# Antibody Fv design against a DUF11 domain-containing protein

The target was a DUF11 domain-containing protein from Pseudonocardiaceae, possibly a single domain of it.

Target sequence: MLTTAALLAATLLSGAANVPLPARADISVDLALTSTIVLPGARVELSITNHGPEPLTSATIVVRFGADAGVAQPAPCTFDAAADTLTCPFGPLPVGGTATISTTTYFLLGGPPTRFANTAARTVSTPLDPNSANDTDSEYCTYLGGGFPPPPVPTLYC

Starting Fv, with VH and VL each numbered sequentially: VH: QVQLVESGGGVVQPGRSLRLSCAASGFTFNYYSMHWVRQAPGKGLEWVALIGWNGEGTYYADSVKGRFTISRDNSKNTVYLQVNTLRAEDTALYYCARLNYVKSSKMALFLDYWGQGTLVTVSS VL: QSVLTQPPSVSAAPGQMVTISCSGSSSLIEDYTVSWYQHLPGTAPKLLIYDDSSRPSGIPDRFSGSKSGTSVTLGITGLQTGDEADYYCGTFDDNLQRFVFGGGTKLTVL

This is the structural model for those sequences.
């Protein structure tokens, strides 16, 4: 009469096998900057794509500019001028869907030639995104103002 | 002291051309886009053209597109407006202005310094 | 017609207050910042207000700017005869890369 231990072991294995996987949506982030020509700046295009398996309910992406920046038309994003960050909300997105937010950023540049990175990162999403490999994207800009050899035309390209 | 001084206006017949100049001083010229704005007799201010900070990119009002050409020489701190195929409606006082920008809750863009203007009169 | 709409004229007595309105589409007024310009006869235009409500150095605080929805307002208190001028609102349309002026408002101080 020692079958009770075997039934308990089978019950525990069956219980563990029935735990459902959490809902997930794999969101990739793409950041593209194209230099503007009126003033030193860039047109910013921030895109997300939902790779599934679940539909996206919401996501928040933060763009951090690597130079002192201003944003002409921040909505629907919120711009933090002290942090040089643009916080962008995305709403529902079906599997395979892509959504884009566009704006223009002007850089308050001075001093020597420099190269700076602008980054986009997903900070939160619903449902959970377990894939961190595609949560960020970076775009570099290069400023060639007033430098050597003289006298170059000041340039910004991204 | 920021200073913008326009020149090159005059009295001309329809179909003729002029070259307007704007000499700039007191600021780092090649950091700013430069604009031309005109005022016809009895009319309001009309934006005419801009040229980008590095001399690339030019934009025009529809009323002058194809007839006017804006250019700049950053080594001379000077912006130019070539005004071709002049018409009676081009009679105006032509101002040079600097587009400035500041960071606040969003980037503000505005024309902060203006010249005194140069008069173009198109008359038969 | 201008895409920024201003009344053609306003008037008030010295010492009084006046407001000058400027209205347009949300894509010009709400999405961008507005600036105001004073054009006194025989002089260059002068910046009065930028970034909707900011005053450049040298502009007295009796000039004020405000924005509500798709409408902006220049306020002038303590009117002086020297305030008699044309007043323009303006904005830079960053999508079209052009500056846009209102039609202008003639202020008469009676």
């Amino acid at each position: 009469m020692l079958t009770t231990a075997a039934l308990l072991a089978a019950t525990l294995l069956s219980g563990a096998a029935n735990v459902p996987l959490p809902a997930r949506a794999d969101i990739s982030v793409d950041l593209a900057l194209t230099s503007t020509i009126v003033l030193p700046g860039a047109r910013v295009e921030l895109s997300i794509t939902n790779h599934g398996p679940e539909p996206l309910t919401s996501a928040t992406i933060v763009v951090r500019f690597g130079a002192d920046a201003g944003v002409a038309q921040p909505a629907p994003c919120t711009f933090d001028a002290a942090a040089d960050t643009l916080t962008c909300p995305f709403g529902p997105l079906p599997v395979g869907g892509t959504a884009t937010i566009s704006t223009t950023t002007y850089f308050l540049l001075g001093g020597p030639p420099t190269r700076f990175a602008n980054t986009a990162a997903r900070t939160v999403s619903t449902p959970l995104d377990p894939n961190s490999a595609n949560d960020t994207d970076s775009e570099y800009c290069t400023y060639l103002g007033g430098g050597f050899p003289p006298p170059p035309v000041p340039t910004l390209y991204c | 002291q920021v200073q913008l001084v326009e020149s090159g206006g005059g009295v001309v017949q329809p179909g003729r051309s002029l070259r307007l100049s704007c000499a700039a001083s007191g600021f780092t010229f090649n950091y700013y886009s430069m604009h031309w704005v005109r005022q016809a007799p009895g009319k309001g201010l009309e934006w005419v053209a801009l040229i980008g900070w590095n001399g690339e990119g030019t934009y025009y009002a529809d009323s002058v597109k194809g007839r006017f050409t804006i250019s700049r020489d950053n080594s001379k701190n000077t912006v130019y407006l070539q005004v071709n195929t002049l018409r009676a409606e081009d009679t105006a006082l032509y101002y040079c202005a600097r587009l400035n920008y500041v960071k606040s809750s969003k980037m503000a863009l505005f024309l902060d310094y203006w010249g005194q203007g140069t008069l173009v009169t198109v008359s038969s | 017609q201008s895409v920024l709409t201003q009344p053609p004229s306003v008037s008030a007595a010295p010492g009084q207050m006046v407001t000058i309105s400027c209205s347009g589409s949300s894509s010009l007024i709400e999405d961008y910042t507005v600036s105001w310009y004073q054009h006194l006869p025989g002089t260059a235009p002068k910046l009065l207000i930028y970034d909707d409500s900011s005053r450049p150095s040298g502009i007295p605080d009796r000039f004020s700017g405000s924005k509500s929805g798709t409408s902006v307002t220049l306020g002038i208190t303590g009117l002086q005869t020297g305030d008699e001028a044309d007043y323009y609102c303006g904005t830079f349309d960053d999508n079209l890369q052009r500056f846009v002026f209102g039609g202008g408002t003639k202020l008469t101080v009676l």

All structures and binding outcomes described here were predicted computationally, and none was measured.

1. With VH p.Tyr101Ile in place, predicted binding was weaker than for the starting design, which remained the reference (the best design so far). Tyr101, in CDR-H3, had rested against target Leu39. The candidate could not be docked with confidence, so its contacts were unknown. Isoleucine is shorter and branches close to the backbone, and it may have lacked the necessary reach.

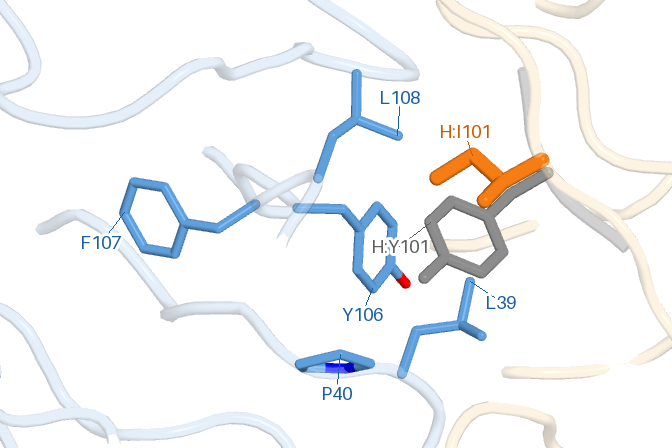
VH p.Tyr101Ile near target Leu39, Pro40 and Leu108, with the old side chain gray, the new one orange and target residues blue. Only one of the repeated predictions is pictured each time, with dashes for its possible hydrogen bonds; some don't hold up in repeat predictions, and the text doesn't count them.

2. For VH p.Lys103Phe, predicted binding worsened sharply, and the mutation was dropped. Lys103 in CDR-H3 had formed salt bridges with target Asp68 and Asp84, hydrogen-bonded to the backbone of Ala69 and Ala81, and packed against both alanines and Leu108. No reliable pose emerged for the candidate. A phenyl ring offers neither charge nor a hydrogen-bond donor, so it probably left this acidic site unsatisfied.

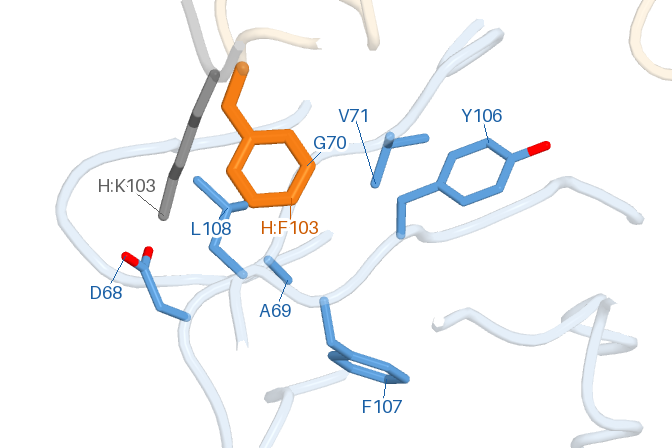
VH p.Lys103Phe, laid onto the earlier design's pose, near target Asp68, Ala69 and Leu108.

3. VH p.Tyr59Asp was predicted to destabilize the complex and was not kept. The CDR-H2 tyrosine had lain against target Ile37, while the candidate's placement was uncertain. A short, charged aspartate was presumably a poor substitute for a broad ring beside a hydrophobic side chain.

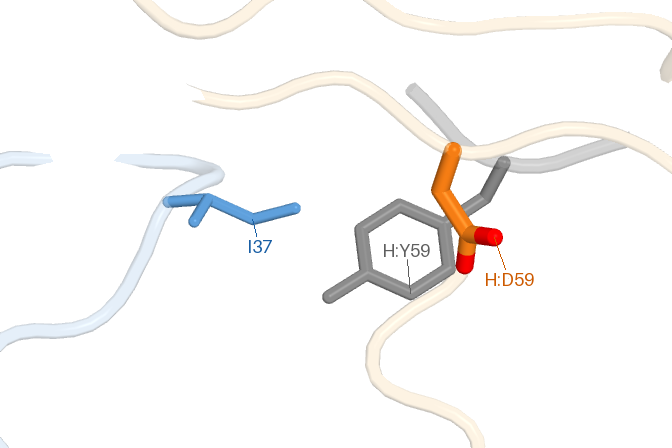
VH p.Tyr59Asp beside target Ile37.

4. The VH p.Tyr101Arg/VL p.Tyr32Lys candidate showed better predicted binding and became the reference. Arg101 kept the contact with target Leu39 and also reached Leu108, plausibly through its long aliphatic stem. In CDR-L1, Tyr32 had only grazed target Ala72 and Gln73, whereas Lys32 hydrogen-bonded to Gln73. VL Asn95 gained a hydrogen bond to target Arg43, and VL Asp94 lost its hydrogen bond and packing with target Tyr106. This comparison alone could not divide the credit between the mutations.

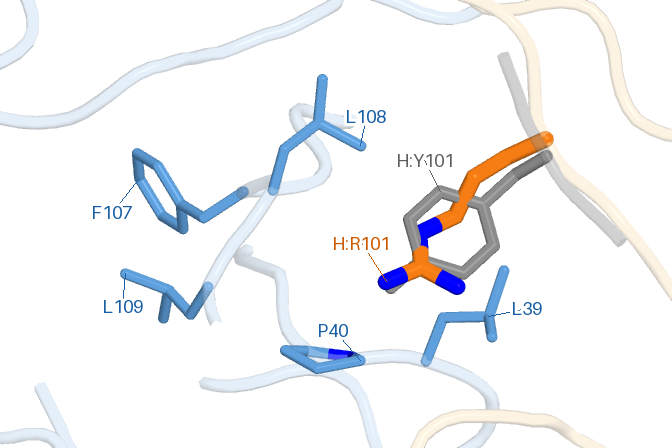
VH p.Tyr101Arg near target Leu39, Pro40 and Leu108.

5. Adding VH p.Leu109Val was expected to make binding weaker, and the reference stood. Leu109 in CDR-H3 had packed against target Tyr106, but the shorter valine met Leu39 instead. VH Arg101 picked up target Pro40, while VH Trp53 lost its backbone hydrogen bond to target Val38 and VH Asn54 lost its hold on target Pro154. The altered side-chain shape seemed to have shifted the fit as far away as CDR-H2.

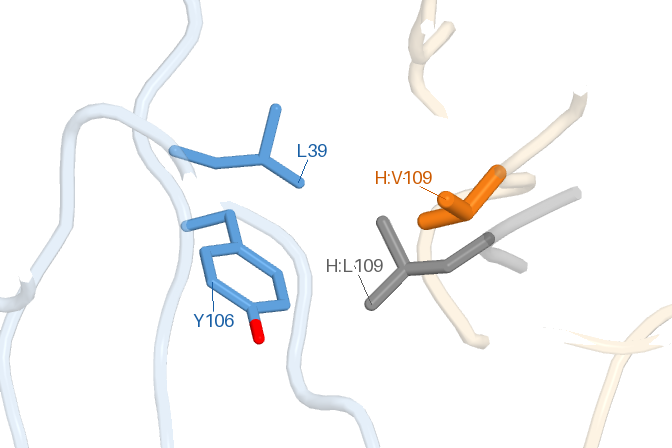
VH p.Leu109Val with target Leu39 and Tyr106.

6. The verdict on VH p.Asn30Ile/VH p.Leu50Ile/VH p.Lys106Ile was that it strongly destabilized the modelled complex, and all three mutations were discarded. Asn30 in CDR-H1 had contacted target Pro154, Leu50 in CDR-H2 had contacted Val38, and Lys106 in CDR-H3 had contacted Pro74. The candidate had no dependable pose, so the loss could not be traced to any one site.

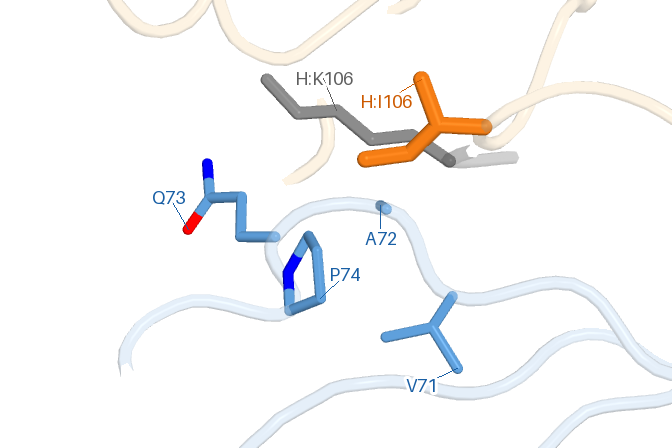
VH p.Lys106Ile near target Ala72, Gln73 and Pro74.

7. With VH p.Asn30Thr in place, computed binding was stronger than for the reference, which this candidate replaced. Both the old and new side chains packed against target Pro154, so the contacts did not explain the gain. Threonine's combination of a methyl and a hydroxyl may have suited a position next to both proline and solvent.

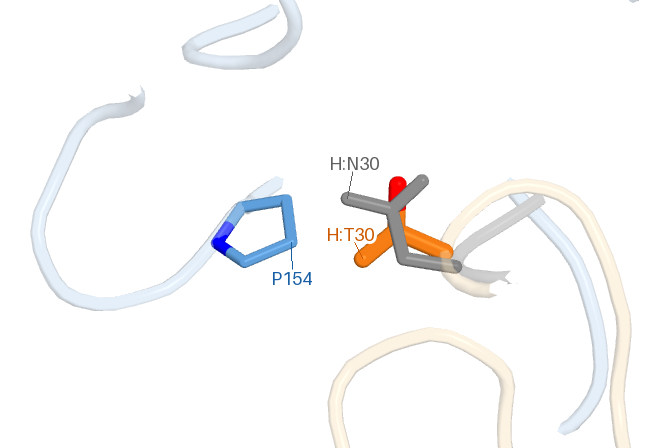
VH p.Asn30Thr beside target Pro154.

8. For the reversion VH p.Arg101Tyr, predicted binding worsened, so arginine stayed. Tyrosine touched target Leu39 and Pro40, where arginine had touched Leu39 and Leu108, and VH Met107 also lost target Leu108. Because VL Lys32 was unchanged, this comparison showed that Arg101 contributed in its own right. Its preference over both tyrosine and isoleucine suggested that length and flexibility mattered more than hydrophobicity, although charge could also have helped.

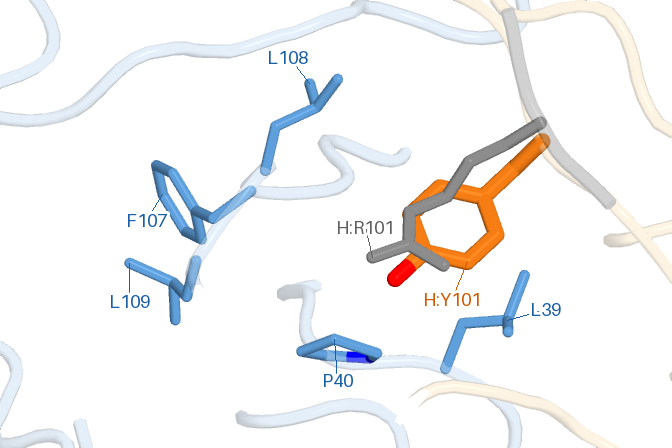
VH p.Arg101Tyr near target Leu39, Pro40 and Leu108.

9. VH p.Trp53Tyr was predicted to stabilize the complex and was carried forward. This CDR-H2 position kept its backbone hydrogen bond to target Val38 and its packing against Leu39, Pro40, Pro154 and Thr155. Tyrosine gave up Tyr143, added Ile37, and replaced packing on Leu156 with a hydrogen bond to that residue's backbone. Neighboring VH Asn54 gained a hydrogen bond to target Thr155. The smaller side chain may have settled more easily between the two target segments.

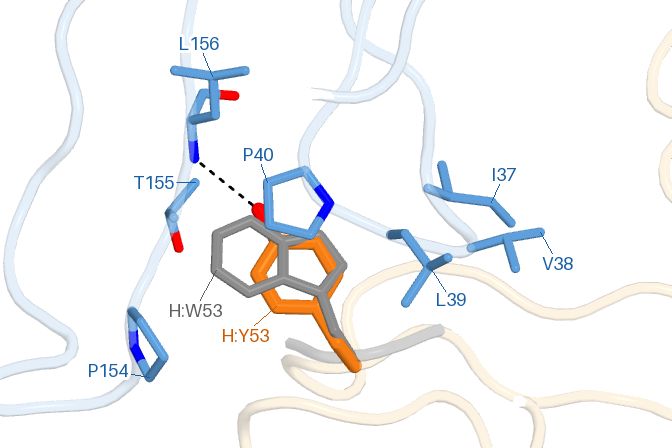
VH p.Trp53Tyr among target Ile37 to Pro40 and Pro154 to Leu156.

10. The VH p.Gly57Met candidate showed essentially unchanged predicted binding and was not adopted. Gly57 in CDR-H2 had scarcely reached target Ile37, while methionine packed against Thr36. VH Tyr53 and VH Tyr59 gained target Val38, and VL Asp94 gained target Ala72. However, Tyr59 lost target Ile37 and VH Asn54 lost target Val153, so the gains and losses appeared to cancel.

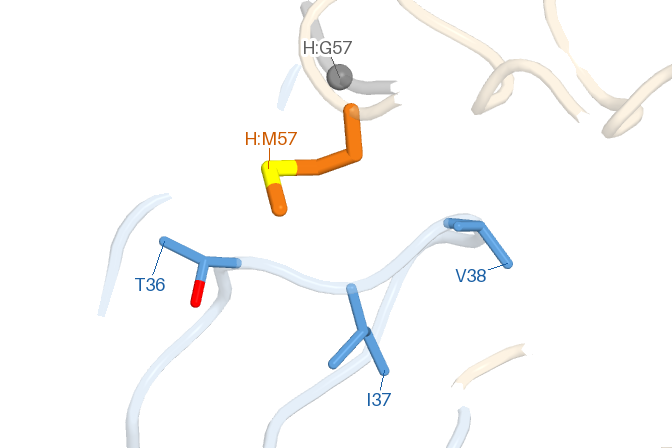
VH p.Gly57Met near target Thr36, Ile37 and Val38.

11. Adding VH p.Tyr53Leu was expected to make little difference to binding, and tyrosine was retained. Leucine preserved the backbone hydrogen bond to target Val38 and the packing on Leu39, Pro40 and Pro154, but lost Ile37, Thr155 and the bond to Leu156. VH Asn54 lost its bond to target Thr155. VH Tyr31 took over target Pro154 from VH Thr30, which moved to Val153, and target Val38 exchanged VH Ser33 for VH Tyr59. Neither the ring nor the bonds gained with tyrosine therefore seemed essential.

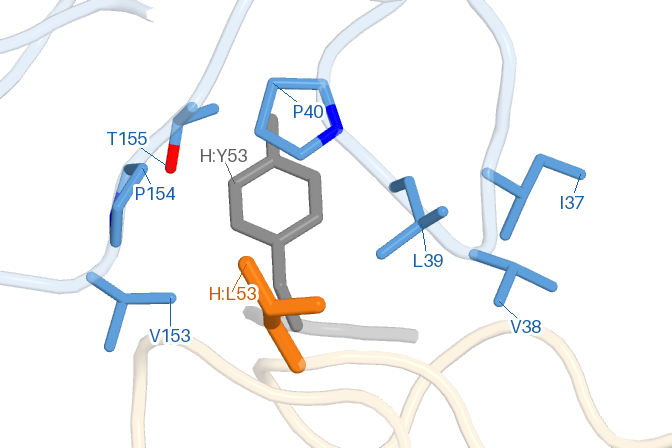
VH p.Tyr53Leu near target Val38, Leu39, Pro40 and Pro154.

12. The verdict on VL p.Phe92Leu was a large predicted loss of binding, and the reference was kept. Phe92 in CDR-L3 had packed against target Val38, whereas leucine made no consistent contact with the target. VL Asp94 also lost target Thr104. The ring probably supplied reach and loop support that a smaller hydrophobic residue could not.

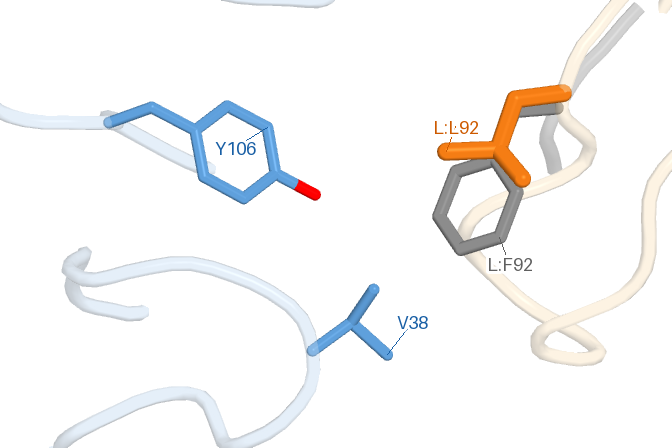
VL p.Phe92Leu near target Val38 and Tyr106.

13. With VH p.Leu109Ile/VL p.Asp31Gly in place, modelled binding was weaker than for the reference, and neither mutation was kept. Ile109 retained target Tyr106 and added Leu39, which VH Leu99 also reached. In CDR-L1, Asp31 had brushed target Ala72, Gln73 and Pro74, and glycine brushed only the first two. VH Lys106 lost target Pro74. Together with the valine result, this hinted that branching near the backbone was unfavorable at VH 109, but the glycine could equally have been responsible.

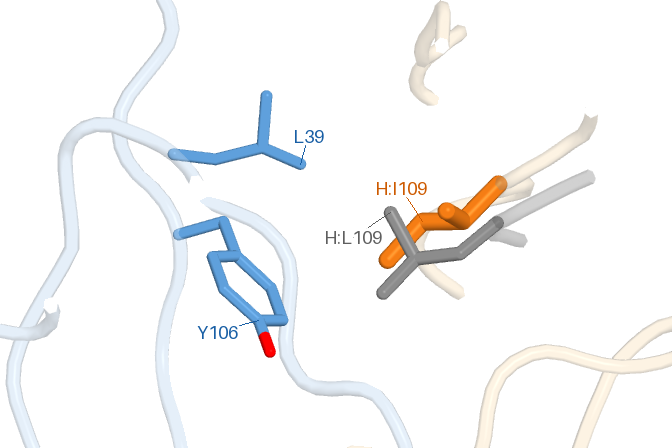
VH p.Leu109Ile with target Leu39 and Tyr106.

14. For VH p.Ser33Ala/VL p.Lys32Gly/VL p.Gln97Glu, predicted binding improved, and the candidate became the reference. Ala33 in CDR-H1 packed against target Val38, as serine had. Gly32 gave up lysine's hydrogen bond to target Gln73 and only skimmed Ala72 and Gln73. In CDR-L3, Gln97 had made glancing contact with target Ile37, Val38 and Tyr106, whereas Glu97 packed on Thr36 and Val38 and hydrogen-bonded to the backbone of Ile37 and Val38. A carboxylate is well suited to accepting bonds from exposed backbone NH groups. Elsewhere, VL Ser27 gained a backbone hydrogen bond to target Gln73, VL Asp31 packed on target Pro74, and VH Met107 packed on target Val71. Glu97 offered a plausible explanation, but none of the mutations was tested alone.

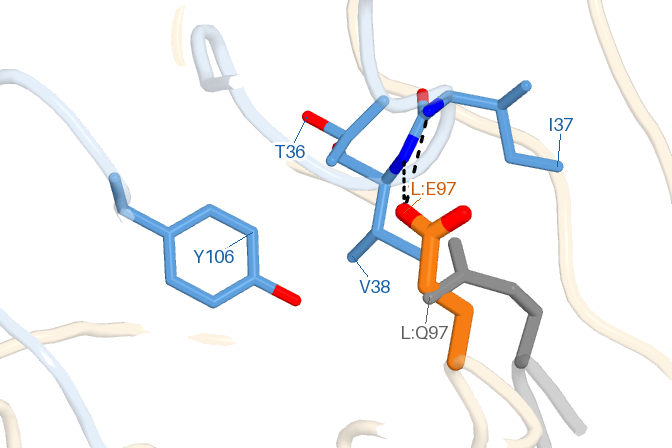
VL p.Gln97Glu near target Thr36, Ile37 and Val38.

15. VH p.Tyr53Ile/VL p.Ser27Arg/VL p.Asp94Ala was predicted to leave the complex about as stable as before and was not adopted. Ile53 kept the backbone bond to target Val38 and the contact with Pro40, and gained Pro154, but lost Leu39, Thr155 and Leu156. Arg27 in CDR-L1 and Ala94 in CDR-L3 both kept their backbone bonds to target Gln73. Ala94 still touched Thr104, though it lost aspartate's other Gln73 contacts. VH Tyr31 again replaced VH Thr30 on target Pro154, and VL Glu97 gained a bond to target Tyr106. VH Ala33 lost target Val38, and VH Asn54 lost its bond to target Thr155. The surviving backbone bonds might explain the tolerance, although opposing effects could have cancelled.

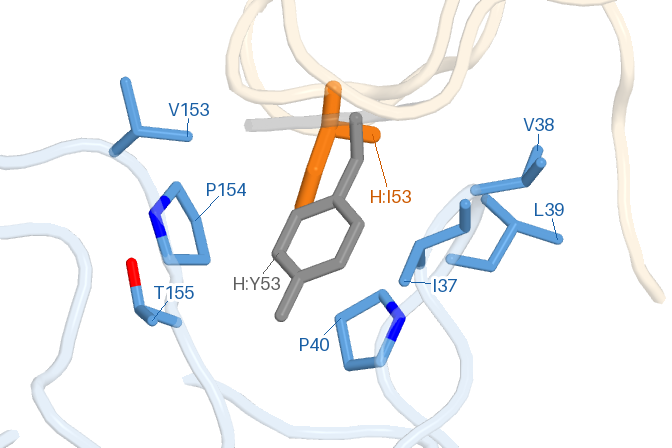
VH p.Tyr53Ile near target Val38, Pro40 and Pro154.

Candidate 14 was the best overall, with a confidently modelled interface and far better predicted binding than the start. It carried VH p.Asn30Thr/VH p.Ser33Ala/VH p.Trp53Tyr/VH p.Tyr101Arg/VL p.Tyr32Gly/VL p.Gln97Glu.

Final sequence: VH: QVQLVESGGGVVQPGRSLRLSCAASGFTFTYYAMHWVRQAPGKGLEWVALIGYNGEGTYYADSVKGRFTISRDNSKNTVYLQVNTLRAEDTALYYCARLNRVKSSKMALFLDYWGQGTLVTVSS VL: QSVLTQPPSVSAAPGQMVTISCSGSSSLIEDGTVSWYQHLPGTAPKLLIYDDSSRPSGIPDRFSGSKSGTSVTLGITGLQTGDEADYYCGTFDDNLERFVFGGGTKLTVL

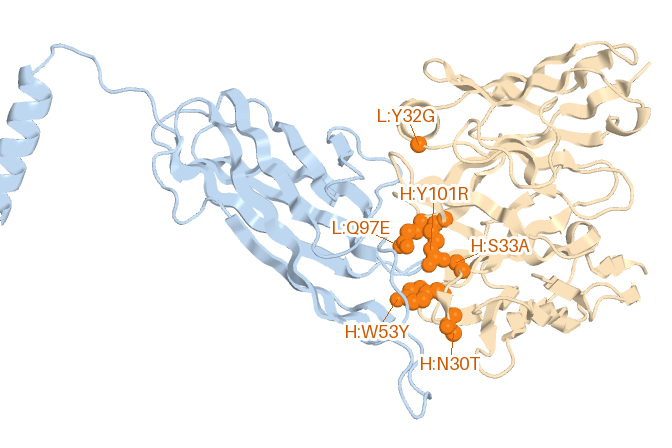
The whole final complex, with the target pale blue, the binder pale orange and side chains that differ from the start as orange spheres.

The predictions favored a binder that enclosed the target's Thr36 to Pro40 loop. This called for aromatic rings at VL 92 against Val38 and at VH 59 against Ile37, and for arginine at VH 101 beside Leu39. At VH 53, the backbone bond to Val38 persisted across side chains, with tyrosine preferred to tryptophan and leucine doing about as well as tyrosine. VH Ala33 and VL Glu97 also met this loop, but were supported only jointly with VL Gly32.

Beyond that loop, the predictions favored lysine at VH 103 for target Asp68 and Asp84, leucine at VH 109 against target Tyr106, and threonine at VH 30 beside target Pro154. VH Met107 was never varied, but packed on target Gly70, Val71, Tyr106 and Leu108 in the final model. The models argued against a nonpolar ring at the acidic site, against leucine at VL 92 or aspartate at VH 59, and against shorter side chains at VH 101 and VH 109.